The target was an EGF-like domain-containing protein from Anopheles.

Target sequence: MFKLAVFGIVLAIISHSDAQCPDNPCGIQASCRLNSAGIPVCSCPFGYLGDPFKECVRPECVSDGDCTEFQGCRKGKCVDPCIYSCGTNAACSTKHHVPVCYCPEGSTGSPFERCDPL

Starting antibody Fv, numbered sequentially along its heavy (H:) and light (L:) chains: VH: EVQLVQSGAEVKKPGSSVKVSCKASGGNFRNSIISWVRQAPGQGLEWMGGIIPISDTTNYAQKFQGRVTITADESTSTAYMELSSLRSEDTAVYYCARADAIKDTYMIWGQGTLVTVSS VL: NFMLTQPHSVSESPGKTVTISCTRSSGSIGDGDIYWYQQRPGSAPTTVIYRNSKRASGVPDRFSGSIDSSSNSASLTISGLKTEDEADYYCQSKDFPANEIVFGGGTKLTVL

In silico complex, binder last:
């Protein structure tokens, strides 16, 4: 029934985007479905995160508490928020999963934006 | 020692809906993947869908898309599966199963809920 | 979409070894991790093997799982069979393109 009826049922029940992609353009461990215009849409499947055009992986974390105190959880990865948080010429250290920005000795300013020489 | 306790057996008429609950205890509900799997009498296991409660994301098997709704309530550590437009072939034992969303572990299964659909 | 095919039944004597196969119909068996579940009559399933070859807590080391790329299959091997091993066994994998969980049809193990 299900095998032989797939094409008939597909015409009757496919209202949107349930067909599999014929030349799957998506990455490793990614899912693919066709939208209403027949164009492939890549996504990370349930329980997976990442770039669906390259690779989807199981998450390293779901909250900051799954990481060390020097890391926060961002998009399923434990990362040091100091790599993206502080302003120009500011110093950073991470504690309790959050960045602490400060202007180093000999400079002043708004450490989340920039530090300038005295 | 996660334990899953499901709601009791139900008898339903064709065309109605059923909502089965699955209460988790002894574990961290927030980082769960809760799956729903059914087993018709004398038949194998059939995946219906799942939910990740912390992100409220759901995934449904194509066969059940449009008839199944899976939800979770973090405050009570309870997941729910509602199946609508019941037919006699929906008579089955319905299981919930829990796995950790990040740790490399395996499913722990609830005791099952028998749903009988008869006229 | 793929199927996982298991033999309907297998039987063997106590103390012997049995292997239950799980063959993937399309794509590679290695594309997704394989899980094995045991279900005794009237009971919920329990996990015996996860991630192809890892034993769940409390599972005896006479249970083992393996993958064979050449036959595109996974295997559950039970050595030193005991009468308590009599159960239904299911394999499971994930279909990533379809975003679905796939179970095998199940195998009834009888210990004579």
């Amino acid at each position: 029934m299900f095998k032989l009826a797939v094409f008939g049922i597909v015409l009757a029940i496919i209202s949107h985007s349930d067909a599999q992609c014929p030349d799957n353009p998506c990455g490793i461990q990614a899912s693919c479905r066709l939208n209403s215009a027949g164009i492939p849409v890549c996504s990370c499947p349930f329980g997976y995160l990442g770039d669906p055009f390259k690779e989807c992986v199981r998450p390293e974390c779901v909250s900051d508490g799954d990481c060390t105190e020097f890391q926060g959880c961002r998009k399923g990865k434990c990362v040091d928020p100091c790599i993206y948080s502080c302003g120009t010429n500011a110093a950073c250290s991470t504690k309790h999963h959050v960045p602490v920005c400060y202007c180093p000795e000999g400079s002043t300013g708004s450490p989340f934006e920039r530090c300038d020489p005295l | 020692e996660v334990q899953l306790v499901q709601s009791g057996a139900e008898v339903k008429k064709p065309g109605s809906s059923v909502k089965v609950s699955c209460k988790a205890s002894g574990g961290n509900f927030r980082n769960s993947i809760i799956s729903w799997v059914r087993q018709a009498p004398g038949q194998g296991l059939e995946w219906m869908g799942g939910i990740i409660p912390i992100s409220d994301t759901t995934n449904y098997a194509q066969k059940f898309q449009g008839r199944v709704t899976i939800t979770a309530d973090e405050s009570t550590s309870t997941a729910y599966m509602e199946l609508s437009s019941l037919r006699s072939e929906d008579t089955a034992v319905y299981y919930c199963a829990r796995a950790d969303a990040i740790k490399d572990t395996y499913m722990i299964w609830g005791q099952g809920t028998l749903v009988t659909v008869s006229s | 979409n793929f199927m996982l095919t298991q033999p309907h039944s297998v039987s063997e004597s106590p103390g012997k070894t049995v292997t239950i196969s799980c063959t993937r119909s399309s794509g590679s068996i290695g594309d997704g991790d394989i899980y094995w579940y045991q279900q005794r009559p009237g009971s919920a399933p329990t996990t015996v093997i996860y991630r192809n070859s890892k034993r769940a807590s409390g599972v005896p080391d006479r249970f083992s799982g393996s993958i064979d790329s050449s036959s595109n299959s996974a295997s559950l091997t039970i050595s030193g069979l005991k009468t308590e091993d009599e159960a239904d066994y299911y394999c499971q994998s994930k279909d990533f393109p379809a975003n679905e969980i796939v179970f095998g049809g199940g195998t009834k193990l009888t210990v004579l």

All structures and outcomes here were computed predictions, not measurements.

When H:N31K was introduced, the predicted complex with the target was tighter. In CDR-H1, H:Asn31 had simply rested against target Val62. Lysine kept that contact and added a hydrogen bond to Ser63 and a salt bridge to Asp66. Its length and positive charge probably suited this site, where an acid lay just beyond a nonpolar side chain. This variant became the baseline.

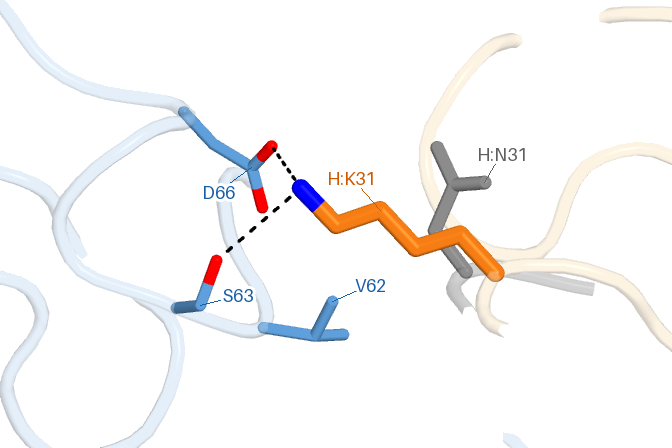
H:N31K beside target Val62, Ser63 and Asp66, with the old side chain gray, the new one orange and target residues blue. Each close-up shows one of several predicted models, with close polar atoms joined by dashes; the discussion ignores those that don't recur across predictions.

The variant carrying H:I54Y, H:A101Y, H:I102E and L:D95H had far lower predicted affinity than the baseline and was dropped. H:Ile54 had touched target Val62, the H:Ala101 backbone had bonded to Arg58, and H:Ile102 had lain against Glu60, Cys61, Val62 and Asp66. L:Asp95 had no lasting contact. The variant could not be placed reliably on the target. Glutamate may have been repelled by the two nearby acids, but the bulky tyrosines could also have interfered.

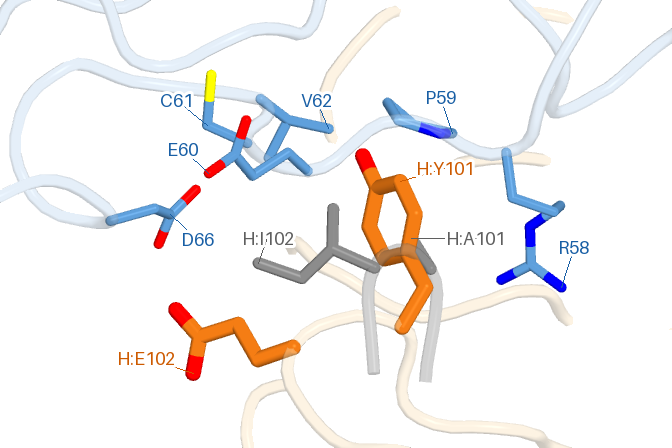
H:I102E and H:A101Y, overlaid on the baseline pose, near target Arg58 to Val62 and Asp66.

For H:A101L, L:K94R, L:P97N and L:N99D together, the model gave improved binding. In CDR-H3, H:Leu101 kept the backbone bond to target Arg58 and reached Pro59 and Val62, a nonpolar surface that alanine had not covered. In CDR-L3, L:Asn97 bonded to the target Cys32 backbone, as proline had, and its own backbone also bonded to Arg33. L:Asp99 preserved asparagine's contacts with Pro45 and the Phe46 backbone. Against these gains, L:Arg94 kept Tyr48 but lost Pro45, and L:Phe96 lost a backbone bond to Ser31. All four replacements entered the baseline, though none could be credited alone.

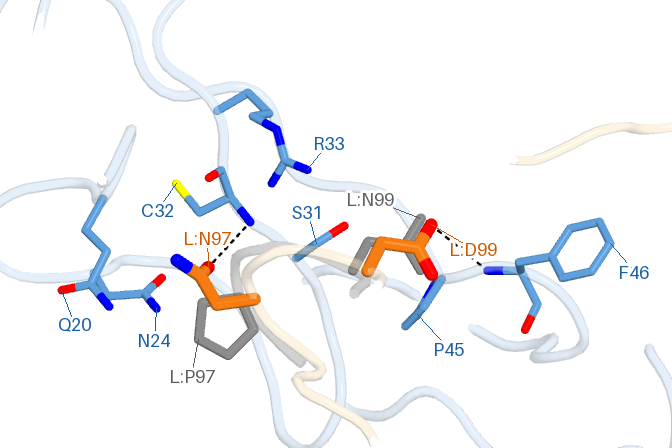
L:P97N and L:N99D with target Ser31, Cys32, Arg33, Pro45 and Phe46.

With H:I102Y and L:D99W, the modelled complex was much weaker, so the baseline stood. H:Ile102 had fitted against target Glu60, Cys61 and Asp66, while L:Asp99 had touched Pro45 and bonded to the Phe46 backbone. No dependable binding arrangement emerged. Large aromatic rings may have crowded either site.

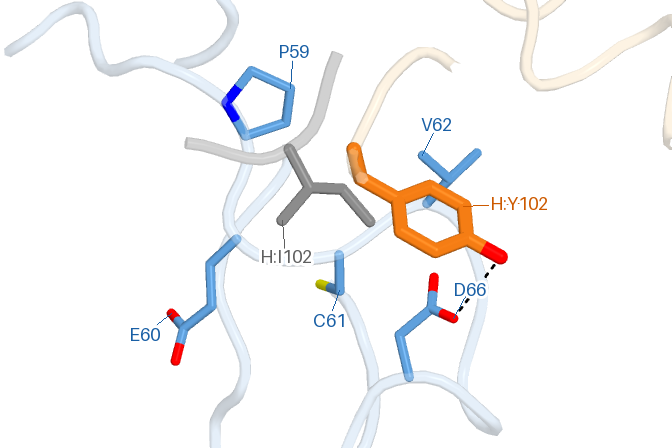
H:I102Y near target Pro59 to Val62 and Asp66.

Variant H:I102V had a computed affinity similar to the baseline's. Valine, one carbon smaller but still branched and nonpolar, retained target Glu60 and Cys61 and gave up Asp66. That last contact therefore seemed to contribute little. Isoleucine was retained.

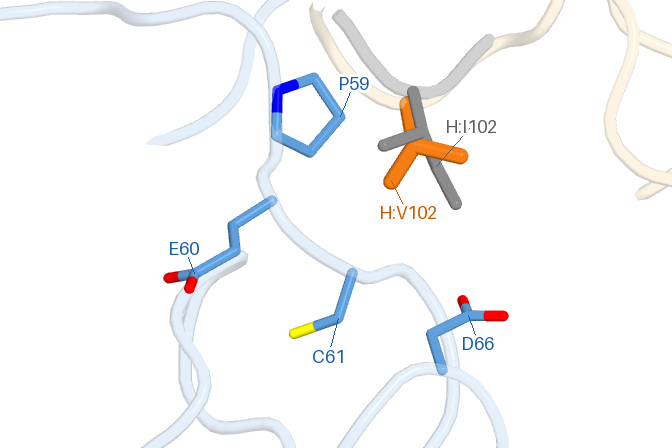
H:I102V beside target Pro59, Glu60, Cys61 and Asp66.

The prediction for H:I102R with L:D99I was severely impaired binding, and neither was kept. Arginine might seem a natural partner for target Glu60 and Asp66, which isoleucine had touched, yet the model found no convincing placement. Arginine may have been too long, or L:Ile99 may have been unable to replace aspartate's hydrogen bond to the target Phe46 backbone.

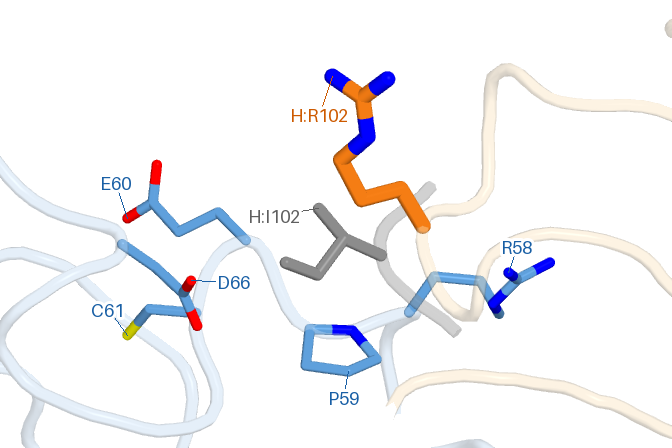
H:I102R, overlaid on the baseline pose, near target Arg58 to Cys61 and Asp66.

When H:I102N, L:R94M, L:F96Y and L:D99K were introduced, the predicted complex was far weaker, and the set was discarded. This step made H:102 polar, reversed the charge at L:99 beside target Phe46, and altered both L:Arg94, which had touched Tyr48, and L:Phe96, which had covered Gln29, Pro45 and Tyr48. The new geometry was too uncertain to show which change mattered.

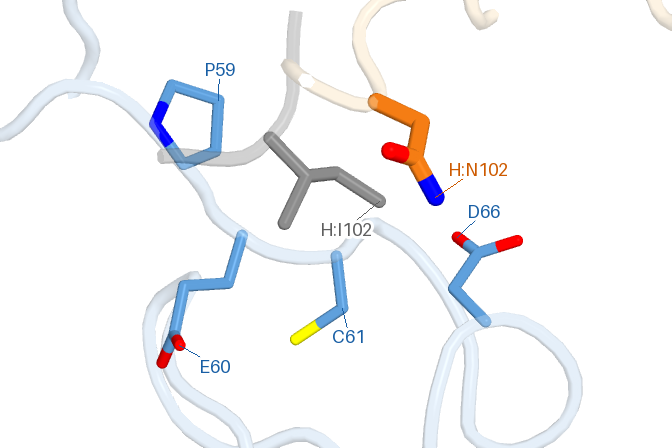
H:I102N with target Pro59, Glu60, Cys61 and Asp66.

The variant with H:T105D and H:M107P roughly matched the baseline in predicted affinity and was not adopted. Neither CDR-H3 position held a consistent target contact before or after, which probably explained the tolerance of such different chemistry. Elsewhere, H:Lys103 gained a backbone bond to target Arg58, while L:Asn97 lost its bond to Arg33.

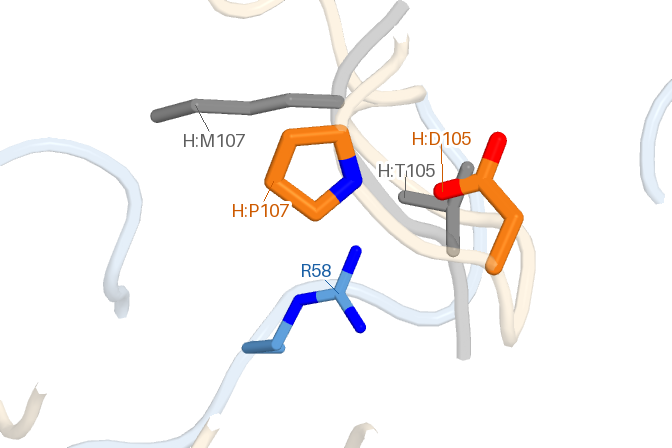
H:T105D and H:M107P with target Arg58.

For H:I52L, H:T58M, H:I102T and L:R94H, the model gave greatly impaired binding, leaving the baseline unchanged. In CDR-H2, H:Ile52 had pressed against target Phe46, which H:Thr58 only grazed. H:Ile102 had met Glu60, Cys61 and Asp66, and L:Arg94 had met Tyr48. No trustworthy complex resulted. Threonine resembles the tolerated valine in shape, so its polarity was one possible cause, as was altered packing around the target's aromatic rings.

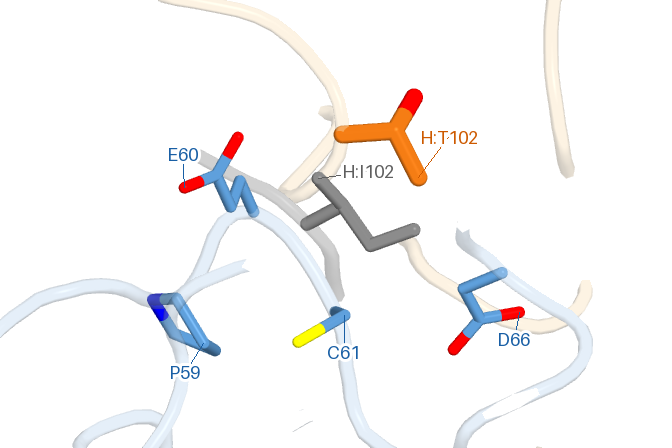
H:I102T near target Pro59, Glu60, Cys61 and Asp66.

Introducing H:K31D, H:G50Q, H:I102V and L:D99S made the modelled complex much weaker, and the variant was set aside. Its position on the target was unresolved. Since H:I102V alone had been tolerated, suspicion fell on the others. H:Asp31 put a negative charge where lysine had paired with target Asp66, H:Gln50 added bulk where glycine had skimmed Phe46, and L:Ser99 shortened a residue that had bonded to the Phe46 backbone.

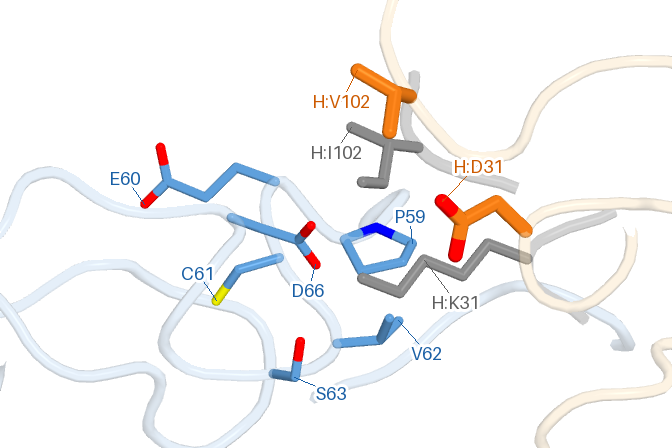
H:I102V and H:K31D, overlaid on the baseline pose, near target Pro59 to Ser63 and Asp66.

The variant combining H:K31S and H:K103L had lower predicted affinity and was not kept. H:Ser31 lost the salt bridge to target Asp66 and only brushed Val62, while H:Leu103 lost lysine's faint contact with Arg58. Together with the first step, this suggested that losing H:Lys31 was costly, although H:103 could have contributed.

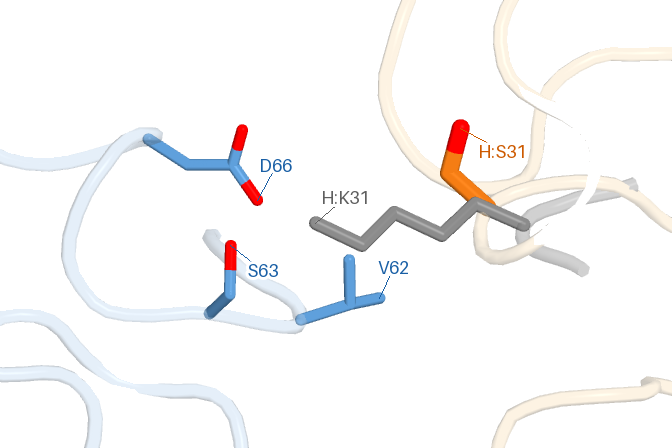
H:K31S beside target Val62, Ser63 and Asp66.

Modelling H:I51L with L:D99W gave sharply impaired binding, and both were rejected. H:Ile51 had made only glancing contact with target Phe46, whereas L:Asp99 had bonded to its backbone and touched Pro45. The new contacts could not be established. Both variants containing L:Trp99 fared badly, suggesting that its large ring fitted poorly, though it was never tested alone.

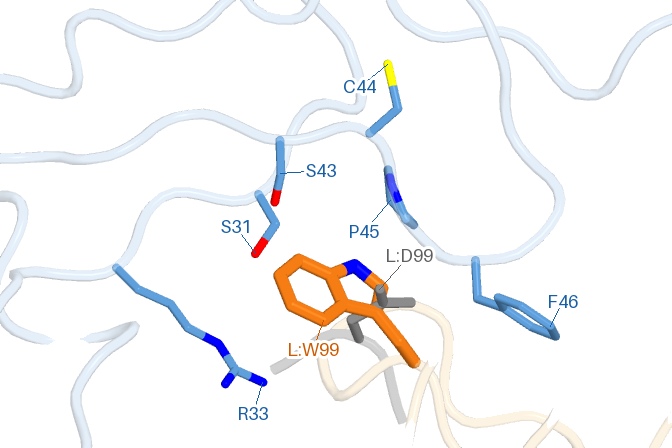
L:D99W near target Ser31, Arg33 and Ser43 to Phe46.

When L:R94K, L:F96W, L:N97V and L:A98V were introduced, the predicted complex was weaker, so the baseline remained. L:Lys94 traded target Tyr48 for a bond to the Phe46 backbone, and L:Trp96 kept Pro45 and Tyr48 but lost Gln29. The valines lost the hydrogen bonds from L:Asn97 to Cys32 and Arg33 and from L:Ala98 to Arg33. Because those bonds involved backbone atoms, the branched side chains may have shifted the loop. A new contact between H:Leu101 and target Gly47 evidently did not compensate.

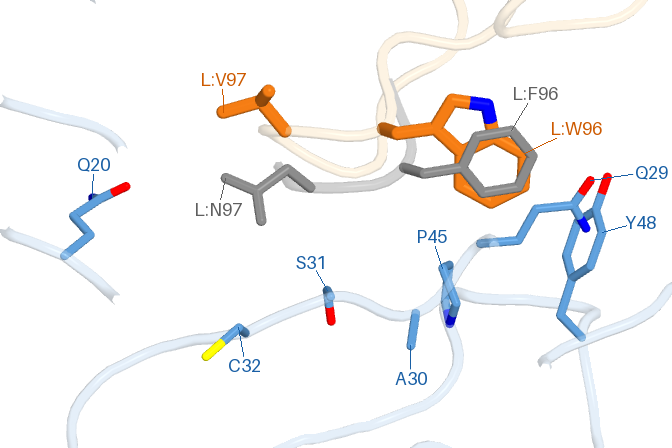
L:F96W and L:N97V with target Gln29 to Cys32, Pro45 and Tyr48.

The variant bearing H:I33P, H:T58V, H:L101D and H:I102Y had far lower computed affinity and was dropped. H:Ile33 had leaned on target Phe46, with H:Thr58 at its edge, and H:Leu101 had covered Pro59 and Val62. The model could not settle on an arrangement. Plausible causes included charge against that nonpolar patch, proline distorting CDR-H1, and tyrosine crowding isoleucine's place beside target Glu60 and Cys61.

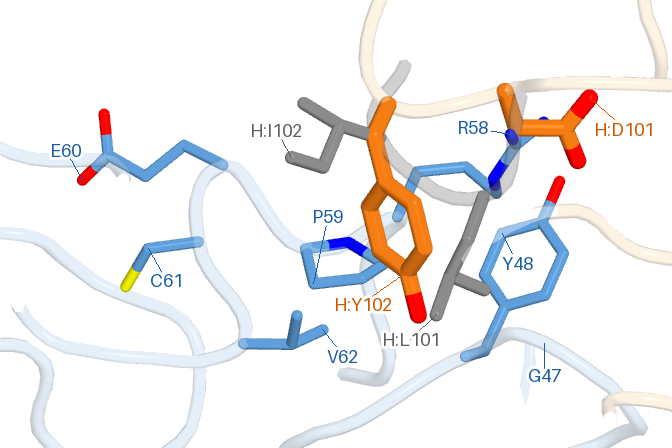
H:I102Y and H:L101D, overlaid on the baseline pose, near target Gly47, Tyr48 and Arg58 to Val62.

For H:S55W with L:R94K, the model gave improved binding. In CDR-H2, H:Ser55 had made no persistent contact, but tryptophan spread across target Gly47, Leu49, Pro59 and Val62. Its broad ring probably suited this largely nonpolar surface. L:Lys94, the starting residue, kept Tyr48 and recovered Pro45. Either replacement could have helped, and both were carried forward.

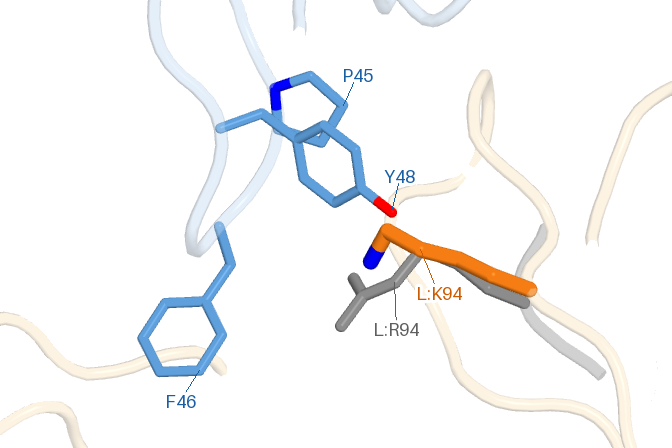
L:R94K beside target Pro45, Phe46 and Tyr48.

That variant was the best overall and was predicted to bind far better than the start, with moderate confidence in its interface. It carried H:N31K, H:S55W, H:A101L, L:P97N and L:N99D.

Final design: VH: EVQLVQSGAEVKKPGSSVKVSCKASGGNFRKSIISWVRQAPGQGLEWMGGIIPIWDTTNYAQKFQGRVTITADESTSTAYMELSSLRSEDTAVYYCARADLIKDTYMIWGQGTLVTVSS VL: NFMLTQPHSVSESPGKTVTISCTRSSGSIGDGDIYWYQQRPGSAPTTVIYRNSKRASGVPDRFSGSIDSSSNSASLTISGLKTEDEADYYCQSKDFNADEIVFGGGTKLTVL

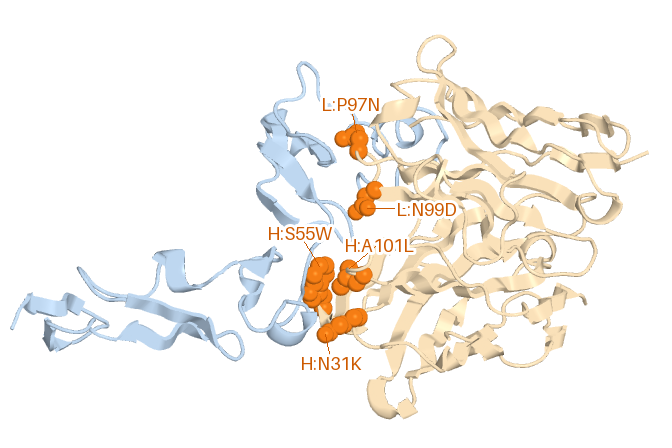
The final complex, with the target pale blue, the binder pale orange and side chains differing from the start as orange spheres.

For this target, the predictions favored nonpolar cover over Pro59 and Val62, supplied by H:Trp55 and H:Leu101 with H:Ile54 alongside, and a long positive side chain at H:31 to reach Asp66. At H:102 they favored a compact, branched hydrophobic residue, isoleucine or valine. Target Phe46 was held by H:Ile52 and H:Asn59, and Tyr48 by L:Lys94 and the aromatic L:Phe96. Small or polar residues at L:97 to L:99 supported hydrogen bonds to target Ser31 to Arg33 and the Phe46 backbone. The predictions argued against bulky or polar residues at H:102, large or positive ones at L:99, acids at H:31 or H:101, and valines at L:97 and L:98, although each of these cautions came from replacements made in combination.